Interviewer: The target is TrpR YerC/YecD, with this sequence: MFEPKIRNEQTDLLMEAMQKLQSAEDAYRFFEDICTIAEVKSMAQRIEVARLLRAGVTYQEIAKETGASSATISRVNRALLYGADGYRRVLDALESTEE

The starting minibinder is: SLKEELKAGLRFTDQKKDLFVNAYRNDIKLSPETVKELIALFKAVFDDLLGDDFKKFVKDAKAEAPSAQEALYDIFFFSEQITKERLAAQ

Predicted structure:
């Protein structure tokens, strides 16, 4: 059973809200209200970094293509390899949707 | 040779991997003194081997990380990955 490290009443409400998003439009509306532009860009950068790391791209090339710092790339890699499996699950789902 | 020095660097990270992965996964807090000593040990092994890229990374990780232990994790994973990349290029 997965035991979330970040779980509390507030984050439970956030995750429940995330589950109500049914379309890209819903997601854009929610994230534009709840996040700054910088926060959204940071999250988008981290997903692209994870995708490139899975593809075997080097840190130097990832930094050049995405603008991510070496620290960001290292933290994404740590989460991808030893984290909560969240990047892998989402990236697998994105690849399956193209079928 | 550079190739043999890079392999020695990887042996060093391999020796530390279980400690860092276990601490990271289980939220084990290392003492501030242990964290400081381990960062110094990584610098002793990798400053000359990886050069300016590593030295800049250490400085940036210390400035950006929310704690010294998070900086230590960043340094470990960066050191391992860059050493692997450079060894593969040999």

Designer: Nothing here is measured; all structures and effects on binding are computed predictions.

Interviewer: The first candidate changes the binder's R to K at position 25 and F to M at position 78. What happens?

Designer: Predicted binding is essentially unchanged. On helix 1, lysine still rests against target Y82 but loses arginine's hydrogen bond to its backbone. On helix 4, methionine keeps target Y59 and S70 and adds S74, while binder I82 leaves Y59. These shifts may cancel. The starting design remains the parent, meaning the best so far.

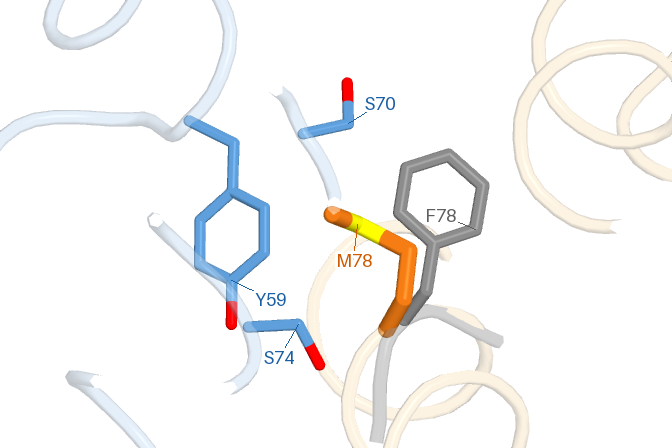
F to M at position 78 beside target Y59, S70 and S74, with the old side chain gray, the new one orange and target residues blue. Only one of the repeated predictions is pictured each time, with dashes for its possible hydrogen bonds; the text counts only contacts that most of the models share.

Interviewer: What about E to R at position 70 with F to A at position 77?

Designer: The predicted effect is negative, and the candidate cannot be placed reliably. On the parent's helix 4, E70 forms a salt bridge with target R78, and F77 lies against target R78 and Y82. Charge repulsion, lost packing or both could be responsible.

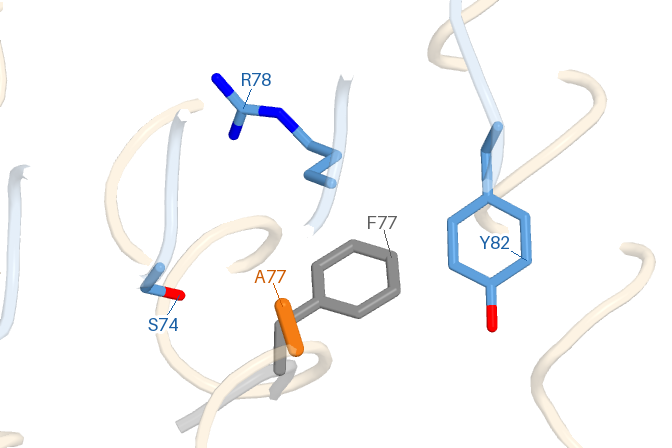
F to A at position 77, with target S74, R78 and Y82.

Interviewer: And A to S at position 65 with D to P at position 74?

Designer: Predicted binding is sharply reduced, with no trustworthy pose. The parent's loop residue A65 only grazes target R75, but its D74 pairs with target R75 and R78 and has a backbone hydrogen bond with S74. Proline removes the charge and may distort helix 4, though its effect isn't isolated.

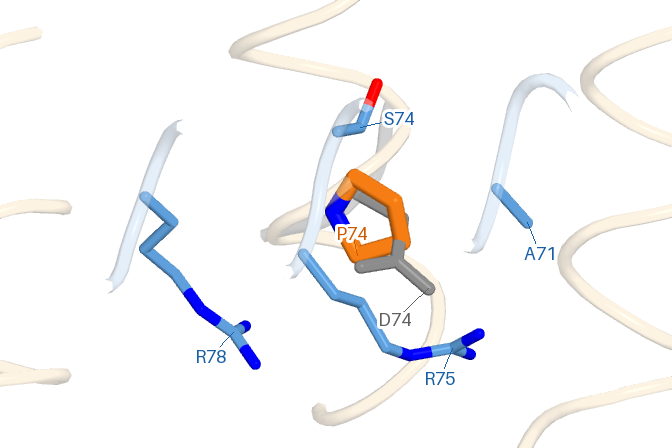
D to P at position 74, with target A71, S74, R75 and R78.

Interviewer: Q to F at position 81, together with I to V at position 82?

Designer: The predicted effect is neutral. Phenylalanine on helix 4 keeps target Y59 and reaches L53, but valine makes no lasting contact. Binder F57 also loses target A71, and binder F78 loses target S70, perhaps offsetting the gain. The parent stays.

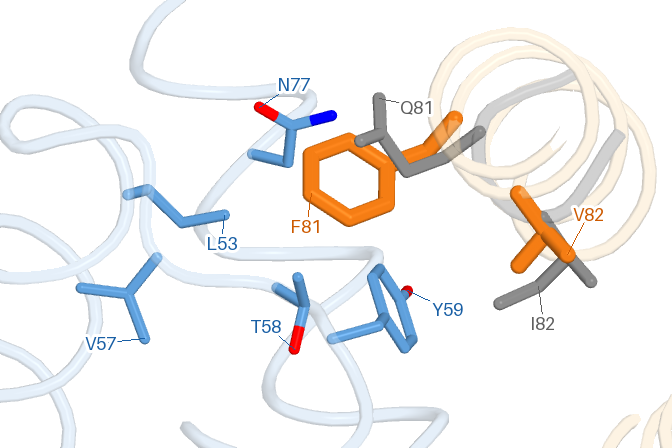
Q to F at position 81 and I to V at position 82, with target L53, V57, T58, Y59 and N77.

Interviewer: How about R to Q at position 25 and F to A at position 57?

Designer: Predicted binding is greatly improved, and this becomes the parent. Glutamine keeps the contacts with target Y82 and adds a backbone hydrogen bond with target K5. On helix 3, F57 lay against target S70 and A71, whereas alanine just brushes S70. Binder E64 now hydrogen-bonds to target S69 and meets A71, and binder F78 gains a backbone hydrogen bond with target S74. Removing the ring may let the helices settle, but either substitution could contribute.

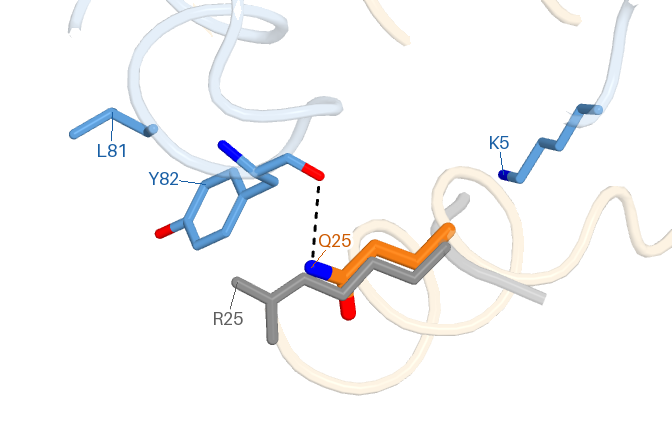
R to Q at position 25, with target K5, L81 and Y82.

Interviewer: What does Q to R at position 25 do alone?

Designer: It is predicted to impair binding. Arginine keeps the bond with target K5 and still touches Y82, but here misses the Y82 backbone. Binder F78 also loses its bond with target S74. So glutamine itself matters in this parent, and it stays.

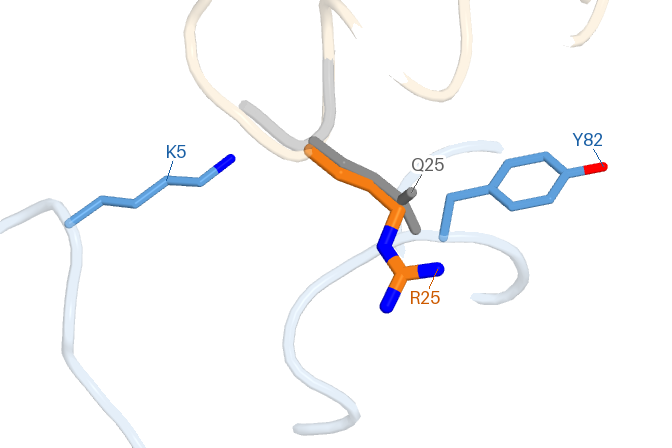
Q to R at position 25, with target K5 and Y82.

Interviewer: K to I at position 17, with A to V at position 61?

Designer: The predicted effect is strongly negative, and the pose is uncertain. In the parent, K17 on helix 1 hydrogen-bonds to target Y82, and A61 on helix 3 skims target A71. Isoleucine's side chain cannot make that bond, and valine may crowd the surface.

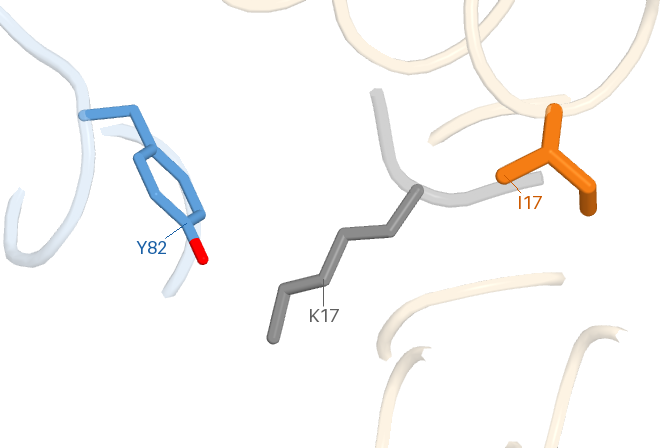
K to I at position 17, overlaid on the parent's pose, with target Y82.

Interviewer: And I to V at position 82 by itself?

Designer: Predicted binding is improved, so valine is carried forward. Like isoleucine, it sits against target Y59, and binder D74 gains packing against target S74. The smaller side chain may ease the fit of helix 4. That seems to depend on context, since it brought no net gain alongside F81 in the starting design.

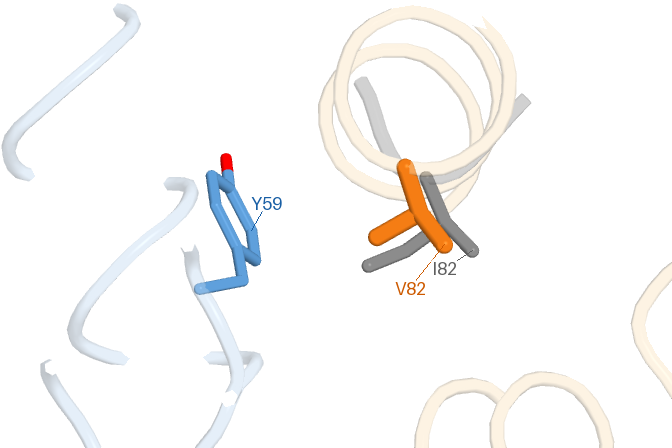
I to V at position 82, with target Y59.

Interviewer: What about D to E at position 60?

Designer: Predicted binding stays about level. Aspartate on helix 3 hardly reaches target S69, S70 and A71, while the longer glutamate touches S69 and hydrogen-bonds to S70's backbone and side chain. The contacts don't explain the lack of benefit, and D60 stays.

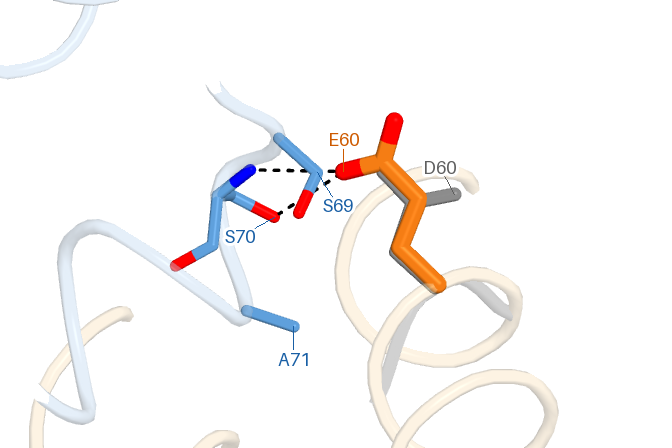
D to E at position 60, with target S69, S70 and A71.

Interviewer: V to F at position 21, plus F to T at position 77?

Designer: The predicted effect is negligible, so neither is kept. Position 21, on helix 1, meets target Y82 either way. Threonine trades target R78, L81 and Y82 for S74 and N77. Binder Q25 stops packing against target Y82, and binder F78 loses its bond with target S74. A ring at 77 appears dispensable, at least in this pairing.

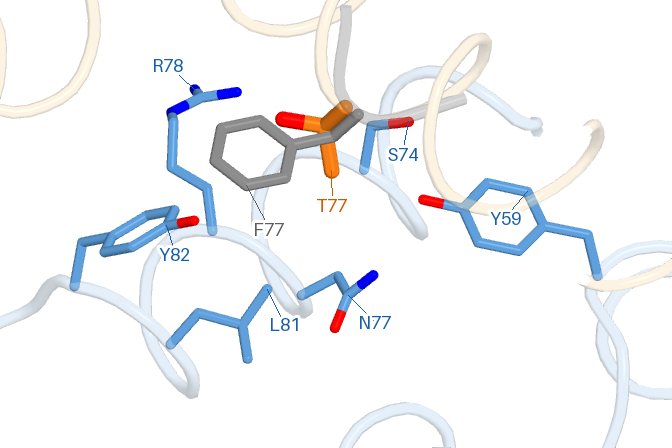
F to T at position 77, with target Y59, S74, N77, R78, L81 and Y82.

Interviewer: How do Y to D at position 73 and F to I at position 77 fare?

Designer: Together they are predicted to improve binding, giving a new parent. Aspartate on helix 4 keeps tyrosine's packing against target R78 and adds a salt bridge. Isoleucine holds target R78 and Y82, leaves L81, and gains S74 and N77. Binder E70 switches from target R78 to R75, and binder E80 hydrogen-bonds to target Y82, although Q25 and F78 lose the same contacts as in the previous candidate. Another acid plausibly suits these arginines, but neither substitution can take sole credit.

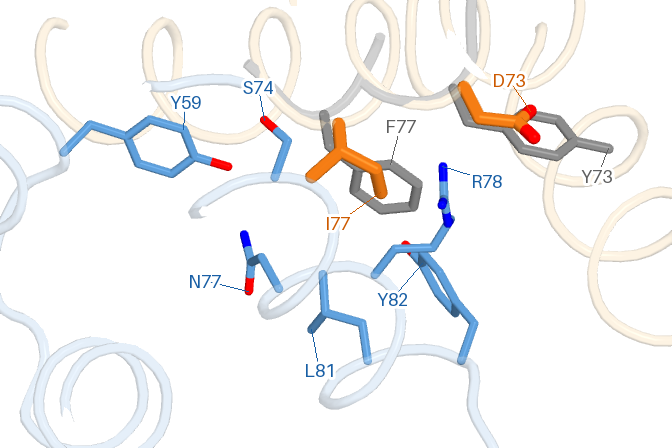
Y to D at position 73 and F to I at position 77, with target Y59, S74, N77, R78, L81 and Y82.

Interviewer: Y to R at position 24?

Designer: Predicted binding is reduced. Tyrosine on helix 1 covers target R78, Y82 and G83. Arginine keeps the backbone bond with target K5 but gives up that packing and brings a positive charge near R78, probably repelling it. Binder E70 regains target R78, but binder Q25 loses its hydrogen bonds and binder D27 its packing against K5.

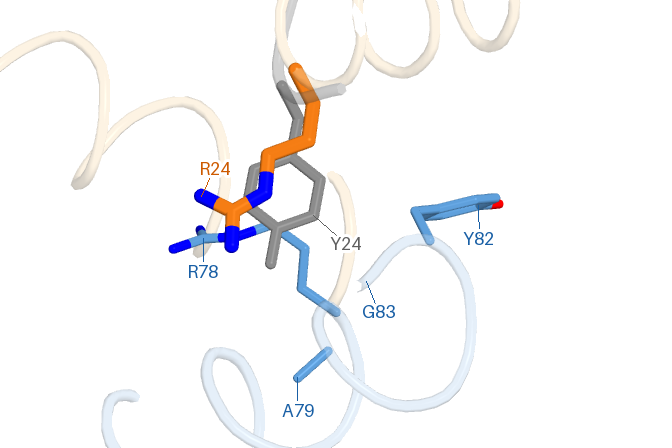
Y to R at position 24, with target R78, A79, Y82 and G83.

Interviewer: What about N to Q at position 26 and Q to H at position 81?

Designer: They leave predicted binding much the same, and the parent stands. Position 26, on helix 1, goes from grazing target K5 to having no consistent partner. Histidine stays against target Y59 and adds a hydrogen bond to target N77, without evident benefit.

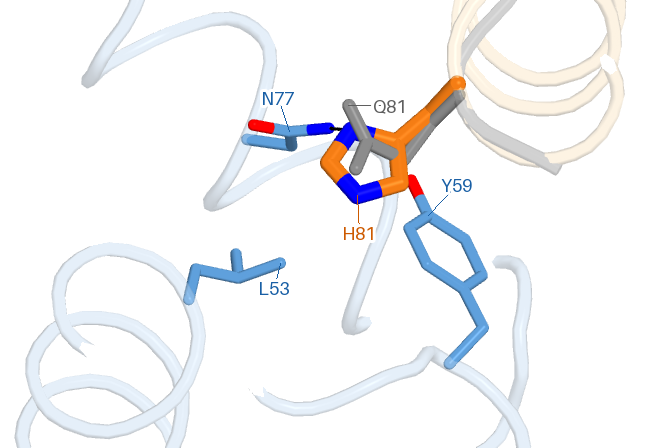
Q to H at position 81, with target L53, Y59 and N77.

Interviewer: And Q to Y at position 25?

Designer: The predicted effect is negative. Tyrosine retains the backbone bond with target K5 but not the bond to Y82's backbone. Binder D27 loses its packing against K5, and binder D74 its salt bridge with target R78. The ring may fit less readily than glutamine's slim amide.

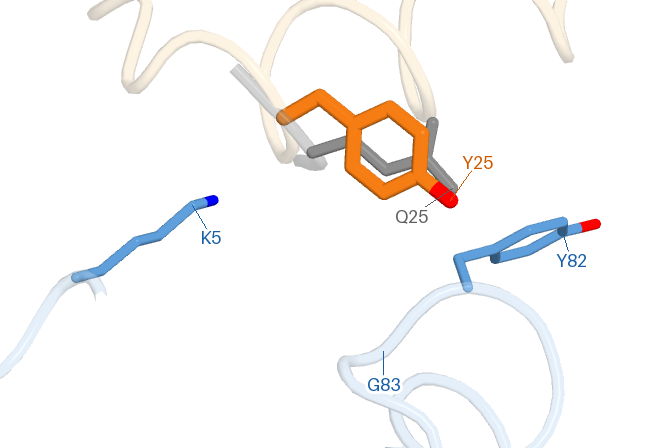
Q to Y at position 25, with target K5, Y82 and G83.

Interviewer: A to N at position 57, with E to F at position 64?

Designer: This pair is predicted to impair binding severely, leaving no dependable pose. The parent's A57 lightly touches target S70, and its E64 engages target S69 and A71. Phenylalanine cannot replace glutamate's hydrogen bond, and either larger side chain might obstruct helix 3.

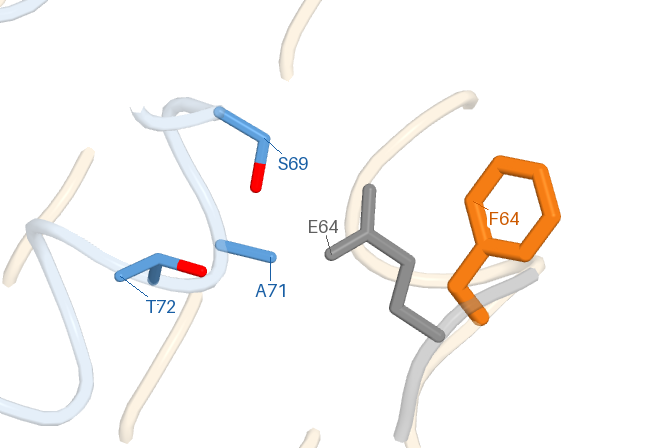
E to F at position 64, overlaid on the parent's pose, with target S69, A71 and T72.

Interviewer: D to L at position 73, with D to P at position 74?

Designer: Predicted binding is greatly reduced. Leucine lies against target R78 and Y82 without a salt bridge, and proline scarcely reaches target S74, R75 and R78. Binder E64 picks up a salt bridge with R75, but binder Y24 loses target K5 and G83, and binder D27 its packing against K5. Lost charge and a disturbed helix are both plausible causes.

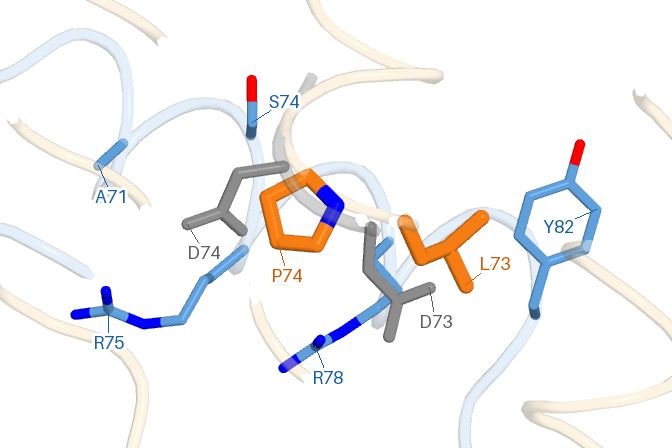
D to L at position 73 and D to P at position 74, with target A71, S74, R75, R78 and Y82.

Interviewer: Which candidate is best overall?

Designer: The one carrying Q25, A57, D73, I77 and V82, whose predicted binding is greatly improved over the start, with a confidently modelled interface: SLKEELKAGLRFTDQKKDLFVNAYQNDIKLSPETVKELIALFKAVFDDLLGDDFKKAVKDAKAEAPSAQEALDDIFIFSEQVTKERLAAQ

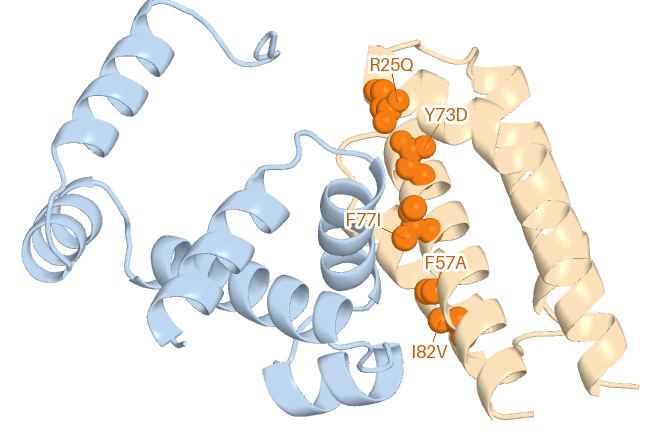
The final complex, with the target pale blue, the binder pale orange and side chains that differ from the start as orange spheres.

Interviewer: So what does this target want from a binder?

Designer: The predictions favor acids at binder positions 70, 73 and 74, facing target R75 and R78. Around target Y82, they favor nonpolar packing from binder V21 and I77, a tyrosine at 24 and a hydrogen-bonding glutamine at 25, with binder D27 pairing with target K5. Binder F78, Q81, a compact V82 and E85 surround target Y59, and position 81 appears tolerant. On helix 3, they favor small residues at 57 and 61 and a polar E64, though that evidence comes from paired substitutions.

They disfavor arginine at 24, and arginine or tyrosine at 25. Judging only from pairs, they also argue against proline at 74, arginine at 70, alanine at 77 and isoleucine in place of the binder's K17.